# Substitutions in a minibinder against the putative L,D-transpeptidase ErfK/SrfK

Target, ErfK/SrfK from Alphaproteobacteria: MITRRHFLNTAAATAGLAATSVNAQGYLIPEQQLPRIVRIDRDYAPGEIHVEPGNFKLYFMFSPGMAMEYSVGIGRAGLYESGDFIIQVKKEWPSWTPTPEMIERDPGSYLQYEDGMEGGINNPLGARALYLFKGNRDTFLRIHGTNAPRTIGSAVSNGCVRLVNSHISDLYNRVPLNTRAVLH

Starting binder, 70 residues: PEPLTFEETVEMFKEKLGLDEDDEELVKKFLRPMFEAGTGTFKPSEEEIEKVLEKTKSKAFKEFIKKYYK

Folding the sequences together gives this model.
């Protein structure tokens, strides 16, 4: 006789959300930095990304007053710019090229990558990147993963908006091309 | 911001929109993609939206879906 006990799948949806909180980089994520679905009192439209640099949060809006909340790191002055953007490119394990200024300051670290660094665990863009455009112009601003997850919750690093790699991977899977992103 | 569980969100929608038990399954169907990691969407598919619109007798639910998801 075949036993049919398959009515317990209600917990699977909740377990799926909890699984996104597990660290894939060997870094234990503080509980307050885990992604969570929240009620918020902002007037943000469904389907939009909103980055609030002052509290180190990113909201992906599901419904009026309801969002997925992520913790972010914010780039230093000049690497984070406020604005209204459209996500027109998405990349898994993106390549990265240091700026000429980075190479000049520290050629021992960066000169070897002047023609680009392949994607990988040591790449500063991490596991995923969402590319911010104004019209058809690539602004070179990115919402992306990181090789330095301890910098989440601060504004001191290279890169525009950074998330832990498992967190950007979750966001990446939710965000279609042409999503509006507002960096406040 | 205040954290929400799936069950709390279902009850919030039922209360806000004045929905009864007949619409609870439709509300769960509508909300499930938002709570599932790695689903690749923030809303139901167009087909699923049309099915909810056809089945619900709630004017408030229909107006809500049409306003924000159509």
């Amino acid at each position: 006789m075949i036993t049919r006990r398959h009515f317990l799948n209600t917990a699977a949806a909740t377990a799926g959300l909890a699984a996104t909180s597990v660290n894939a980089q060997g870094y234990l994520i503080p509980e307050q930095q885990l992604p969570r679905i929240v009620r918020i009192d902002r007037d943000y439209a469904p389907g939009e990304i909103h980055v609030e640099p002052g509290n180190f949060k990113l909201y992906f809006m599901f419904s009026p007053g309801m969002a997925m909340e992520y913790s972010v790191g914010i780039g230093r002055a000049g690497l984070y710019e406020s604005g209204d953007f459209i996500i027109q490119v998405k990349k898994e394990w993106p390549s990265w090229t240091p700026t000429p200024e980075m190479i000049e300051r520290d050629p021992g670290s960066y000169l070897q990558y002047e023609d680009g660094m392949e994607g990988g665990i040591n790449n500063p863009l991490g596991a995923r990147a969402l590319y911010l455009f104004k019209g058809n112009r690539d602004t070179f601003l990115r919402i992306h993963g990181t090789n330095a997850p301890r910098t989440i919750g601060s504004a001191v690093s290279n890169g525009c908006v950074r998330l832990v790699n498992s967190h950007i991977s979750d966001l990446y899977n939710r965000v279609p091309l042409n999503t509006r992103a507002v960096l406040h | 911001p205040e954290p929400l569980t799936f069950e709390e969100t279902v009850e919030m929608f039922k209360e806000k929109l004045g929905l009864d038990e007949d619409d609870e399954e439709l509300v769960k169907k509508f909300l499930r993609p938002m709570f599932e990691a790695g689903t690749g969407t923030f809303k139901p598919s167009e087909e699923e939206i049309e099915k909810v619109l056809e089945k619900t007798k709630s004017k408030a639910f229909k107006e809500f879906i049409k306003k924000y998801y159509k």

The target site includes a strand running from Arg36 to Arg39, a largely nonpolar surface around Pro46, Phe62, Pro64 and Met66, and a polar helical edge bearing Asp170, Asn173 and Arg174. All structures and binding effects here are computed predictions, not experimental findings.

Each design is made from, and compared with, the best so far, called the incumbent. The starting binder is the first incumbent.

## Design 1

Problem: Would T9F with G40S be predicted to mature affinity?

Solution: No, predicted affinity erodes, and the incumbent stays. In the incumbent, binder Thr9 in helix 1 rests against target Met66, while the binder's loop residue Gly40 grazes target Asn173 and Arg174. The variant cannot be placed reliably. A phenyl ring may crowd Met66, but neither substitution is tested alone.

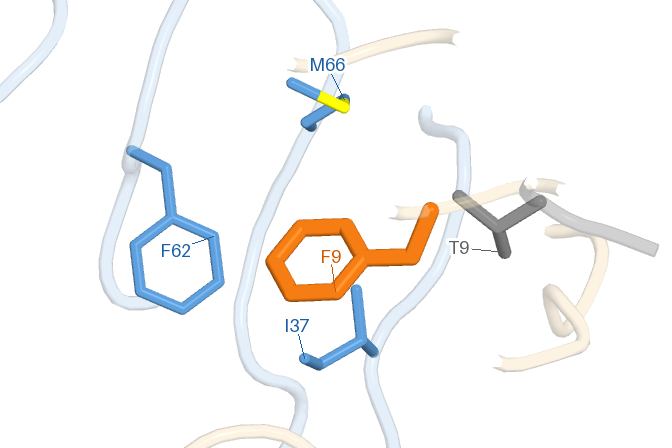
T9F beside target Ile37, Phe62 and Met66, with the old side chain gray, the new one orange and target residues blue. Dashes in these pictures mark polar contacts in a single prediction; the description keeps to bonds found in a majority of the models.

## Design 2

Problem: Is the target expected to be bound less tightly after L4W and F42N?

Solution: Yes, far less tightly in the model, so both are dropped. Binder Leu4, in the N-terminal loop, forms a backbone hydrogen bond with target Ile37 and lies against Ile37, Val38 and Arg39. Binder Phe42, in another loop, covers target Pro46, Gly47, Phe60 and Phe62. No dependable pose emerges; tryptophan may be too bulky, or asparagine too polar.

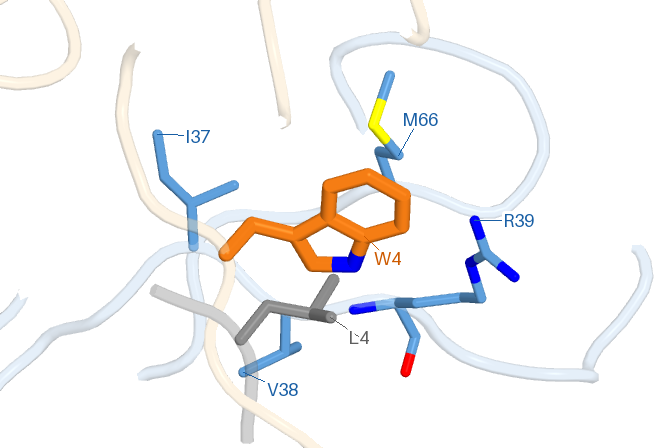
L4W beside target Ile37, Val38, Arg39 and Met66.

## Design 3

Problem: Does M12V with A37K improve or worsen modelled binding?

Solution: It worsens it, and the pair is discarded. Binder Met12 in helix 1 only brushes target Arg39, as the binder's loop residue Ala37 does target Asp170 and Arg174. With the variant's placement uncertain, these faint contacts do not explain the loss.

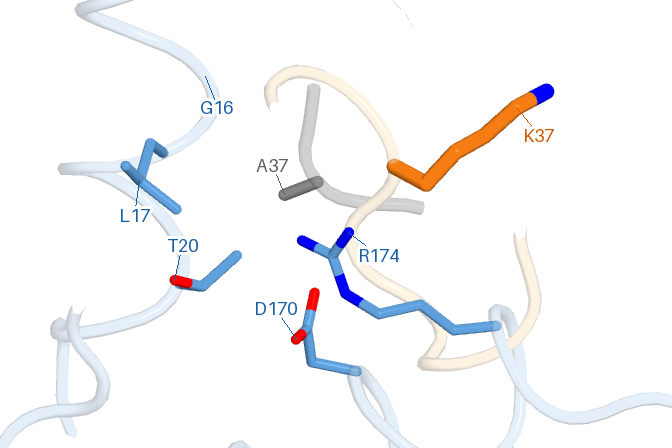
A37K overlaid on the incumbent's pose, with target residues including Asp170 and Arg174.

## Design 4

Problem: Up, down or flat: predicted binding after Y68R?

Solution: Sharply down, so tyrosine stays. Binder Tyr68 in helix 4 lies against target Pro46 and Pro64. Aromatic faces pair well with proline rings, and flexible, charged arginine probably makes a poor substitute, although no reliable pose is available to confirm this.

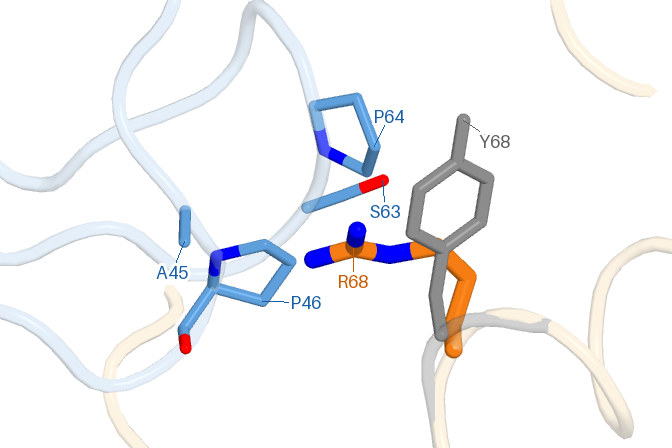
Y68R overlaid on the incumbent's pose, near target Ala45, Pro46, Ser63 and Pro64.

## Design 5

Problem: Would L4Y with F42D be a step backward?

Solution: Yes, predicted binding worsens greatly, and the incumbent holds. The variant has no trustworthy pose. Tyrosine may fit badly where binder Leu4 meets the target strand, and aspartate would bring a charge to the nonpolar patch beneath binder Phe42. Either could be responsible.

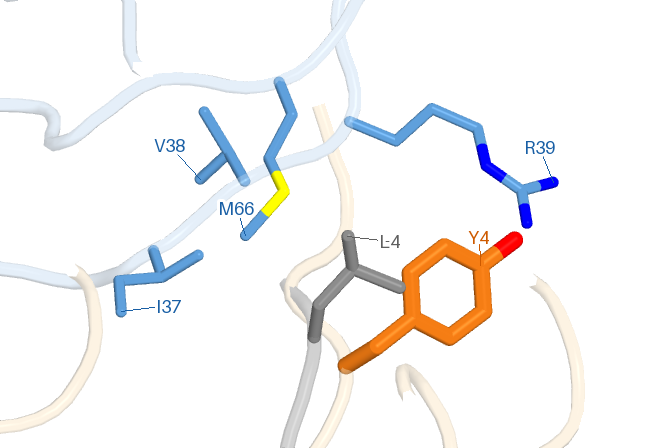
L4Y overlaid on the incumbent's pose, near target Ile37, Val38, Arg39 and Met66.

## Design 6

Problem: Would F13R with Y69F count as affinity-maturing in the model?

Solution: No, computed affinity falls, and neither is kept. Binder Phe13 in helix 1 skims target Ser63 and Met66. Binder Tyr69 in helix 4 hydrogen-bonds to target Ser63 and the backbone of Phe62. The new pose is uncertain, but removing the hydroxyl or adding charge near Met66 could each be costly.

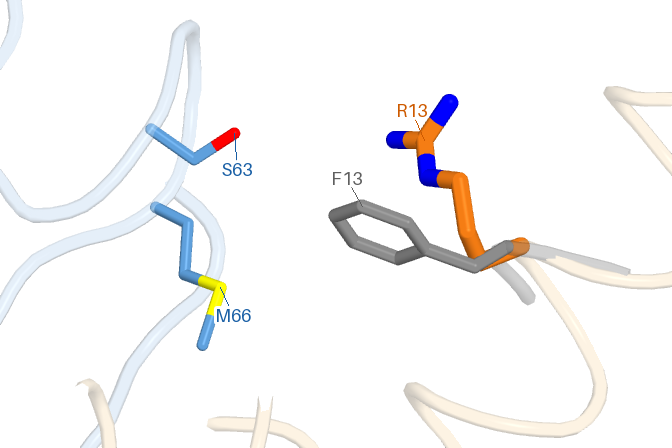
F13R overlaid on the incumbent's pose, near target Ser63 and Met66.

## Design 7

Problem: Is the target predicted to be held less tightly after L4F?

Solution: Yes, less tightly in the model, so leucine remains. Binder Leu4 fits along target Ile37, Val38 and Arg39, whereas the phenylalanine variant finds no convincing placement. Since both side chains are hydrophobic, this lone substitution suggests that size and shape matter here.

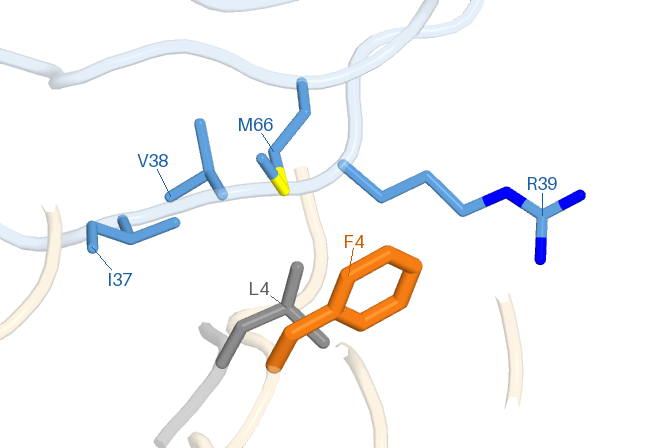
L4F beside target Ile37, Val38, Arg39 and Met66.

## Design 8

Problem: Does M34Q with G38M help or harm predicted binding?

Solution: It harms it, and the incumbent stands. Binder Met34 in helix 2 contacts target Phe62 and Met66, and its backbone hydrogen-bonds to Arg174. The binder's loop residue Gly38 grazes target Asp170 and Asn173. Glutamine may be too polar, or the loop may need glycine's flexibility; without a reliable pose, both remain conjecture.

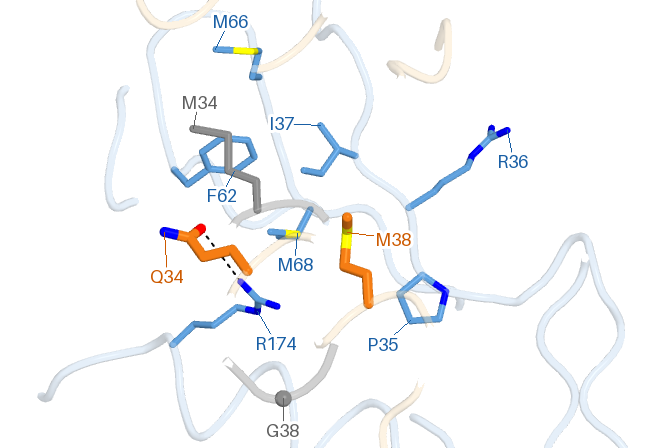
M34Q and G38M, with target residues including Phe62, Met66 and Arg174.

## Design 9

Problem: Does computed binding go up, go down or stay flat after P1D?

Solution: It stays flat, and proline is retained. The binder's terminal Pro1 rests on target Val38 and Tyr59. In a different pose, aspartate forms a salt bridge with target Arg42 but also approaches target Asp41. Repulsion and lost packing may offset the new attraction.

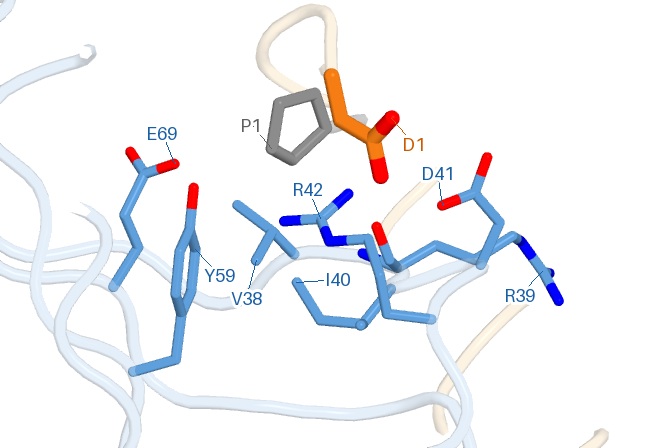
P1D, with target residues including Val38, Asp41, Arg42 and Tyr59.

## Design 10

Problem: Would A37R set this binder back?

Solution: No, the prediction is more like standing still, and alanine stays. Binder Ala37 lightly touches target Asp170 and Arg174; arginine finds no lasting partner. As the pose shifts, binder Thr9, Met12 and Lys16 gain packing on target Phe62, Gly65 and Pro64, respectively. Meanwhile, binder Met34 loses its hydrogen bond to target Arg174, and binder Phe42 leaves target Pro46 and Gly47. These changes appear to cancel.

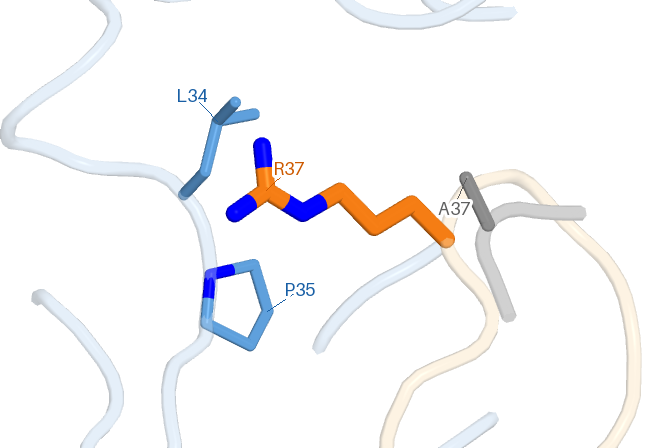
A37R near target Leu34 and Pro35, with the old binder overlaid on the new pose.

## Design 11

Problem: Is L4E with F42L expected to mature affinity?

Solution: No, it erodes predicted affinity and is set aside. Glutamate would put charge where binder Leu4 meets target Ile37 and Val38, and the nearby target Arg39 apparently offers no rescue. Leucine keeps binder position 42 nonpolar but removes its ring. No dependable pose helps separate these effects.

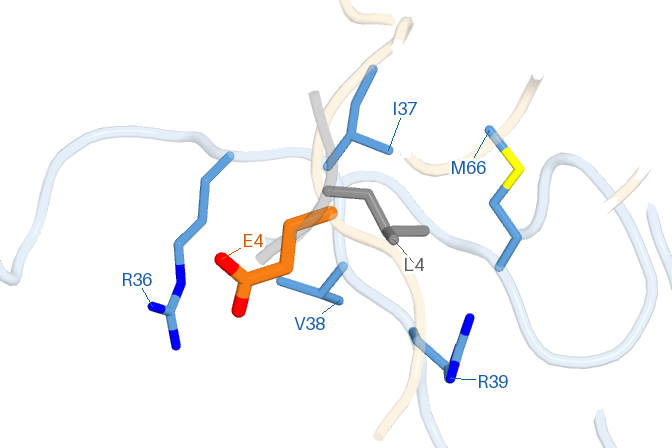
L4E overlaid on the incumbent's pose, near target Arg36 through Arg39 and Met66.

## Design 12

Problem: Will the modelled grip on the target loosen after F13M?

Solution: No, it is predicted to be about equally tight, so the incumbent remains. Binder Met13 settles against target Met66, which Phe13 only brushes, and in the shifted pose binder Thr41 meets target Asp170. Possibly balancing this, binder Met34 loses its hydrogen bond to target Arg174, and binder Phe42 parts from target Pro46 and Gly47.

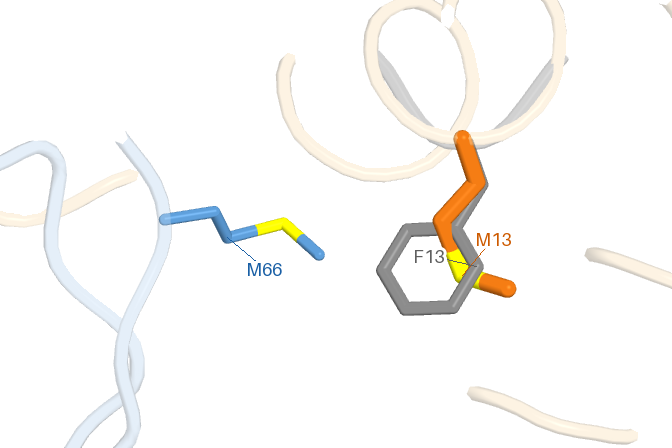
F13M beside target Met66, with the old binder overlaid on the new pose.

## Design 13

Problem: Does T9A improve or worsen predicted binding?

Solution: It improves it greatly, making this the new incumbent. Binder Thr9 presses on target Met66, whereas alanine hardly reaches it. Elsewhere, binder Met12 gains target Gly65, binder Phe64 gains target Pro46, binder Phe42 trades target Pro46 for Arg174, and binder Tyr68 loses target Pro64. A smaller, helix-friendly side chain plausibly lets neighboring surfaces settle better, consistent with the loss in the design containing T9F.

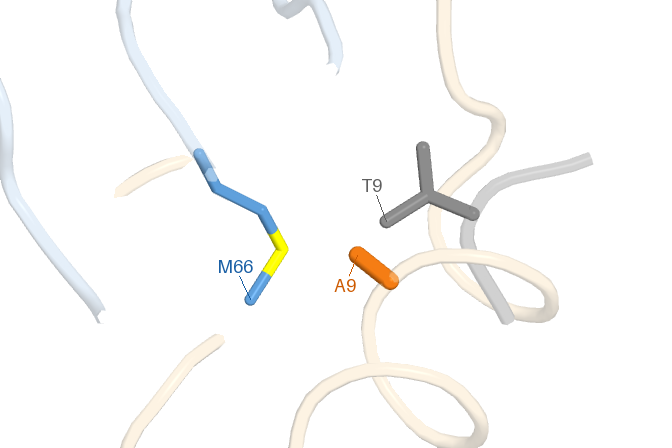
T9A beside target Met66.

## Design 14

Problem: Up, down or flat: modelled binding after adding F42Y and Y68H?

Solution: Up, and both join T9A in the incumbent. The pose shifts. Binder Tyr42 keeps phenylalanine's packing on target Arg174 and adds a backbone hydrogen bond to target Asn173. Binder His68 rests on target Pro46 as tyrosine does, perhaps because it keeps an aromatic ring, which arginine lacks. Neither substitution can be credited alone.

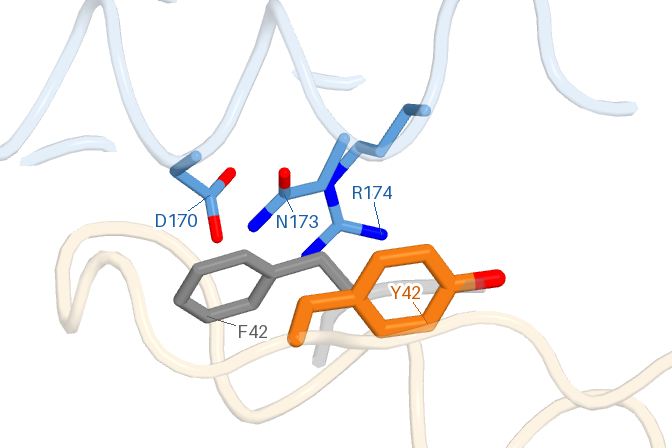
F42Y near target Asp170, Asn173 and Arg174, with the old binder overlaid on the new pose.

## Design 15

Problem: Would M34L with F64N be a step backward?

Solution: Yes, a large one in predicted binding, and both are dropped. Binder Met34 contacts target Phe62, while binder Phe64 in helix 4 spans target Pro46, Ser63 and Pro64. Replacing that ring with a small amide seems the harsher change, but the variant has no reliable pose, and branched leucine could also fit poorly.

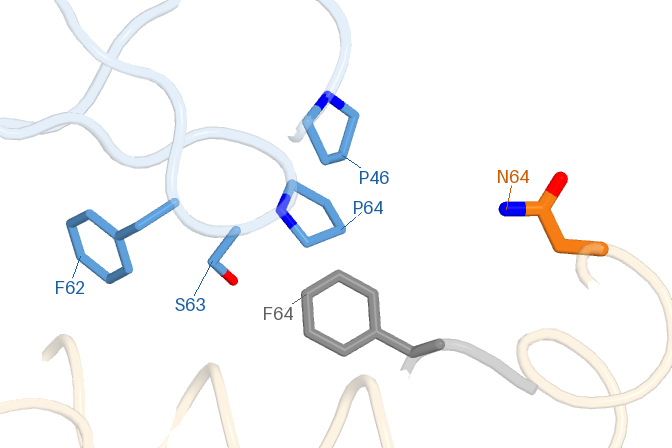
F64N overlaid on the incumbent's pose, near target Pro46, Phe62, Ser63 and Pro64.

## Design 16

Problem: Would A37R with G38P mature computed affinity?

Solution: No, it erodes it severely in the model, leaving the incumbent in place. Neither alanine nor arginine at binder position 37 holds a steady contact. Binder Gly38 skims target Asp170; after a pose shift, proline skims target Arg5 instead. A37R alone is neutral on the starting binder, so loop distortion by rigid proline is the likelier, though unproven, cause.

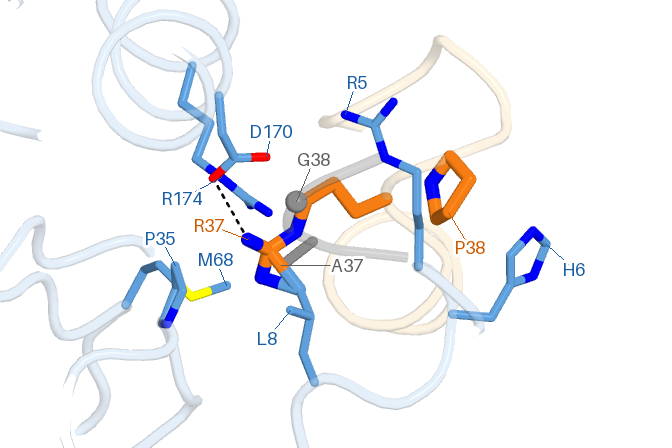
G38P and A37R, with the old binder overlaid on the new pose and target residues including Arg5, Asp170 and Arg174.

## Design 17

Problem: Is the target expected to be bound less tightly after P3W and L4V?

Solution: Yes, the prediction is less tightly, and neither is kept. Binder Trp3 lies against target Arg36, which Pro3 only grazes. Binder Val4 preserves leucine's strand contacts but no longer reaches target Met66. The pose shifts, bringing binder Ala9 against Met66 and costing binder Pro1 its backbone hydrogen bond to target Arg36. Valine may be too short, though tryptophan could contribute.

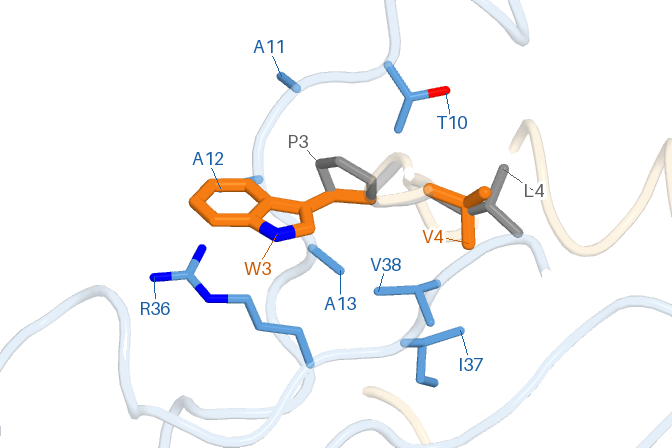
L4V and P3W, with the old binder overlaid on the new pose and target residues including Arg36, Ile37 and Val38.

## What this target wants from a binder

The overall best is design 14, carrying T9A, F42Y and Y68H. It is predicted to bind far better than the start, with a confidently modelled interface.

Final sequence: PEPLTFEEAVEMFKEKLGLDEDDEELVKKFLRPMFEAGTGTYKPSEEEIEKVLEKTKSKAFKEFIKKHYK

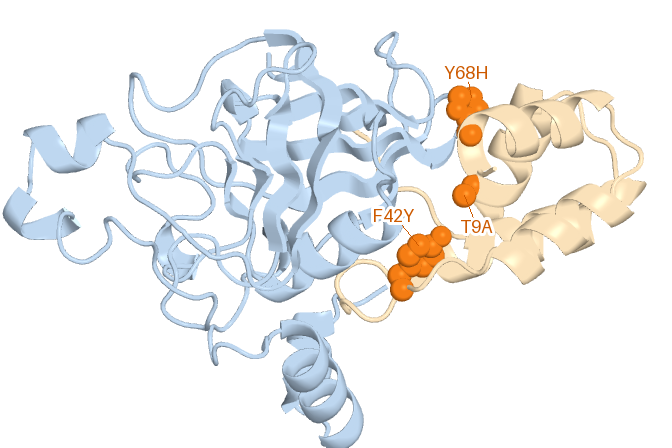
The final complex, with the target pale blue, the binder pale orange and the side chains changed by T9A, F42Y and Y68H as orange spheres.

The predictions favor an N-terminal loop that pairs with the target strand, binder Glu2 and Leu4 bonding backbone to backbone with target Arg39 and Ile37. Leucine appears well sized for position 4, where every design replacing it fares worse. Around target Met66 and Phe62, the favored binder combines a small Ala9 with larger nonpolar side chains at 12, 13, 31 and 34.

The predictions also favor rings at binder positions 64 and 68 against target Pro46, an aromatic residue at binder 42 against target Arg174, and binder Tyr69 hydrogen-bonding to the backbone of target Phe62.

They argue most directly against phenylalanine at binder position 4 and arginine at 68. Paired substitutions more tentatively warn against bulk at 9, small polar side chains at 42 or 64, and replacing the loop glycine at 38.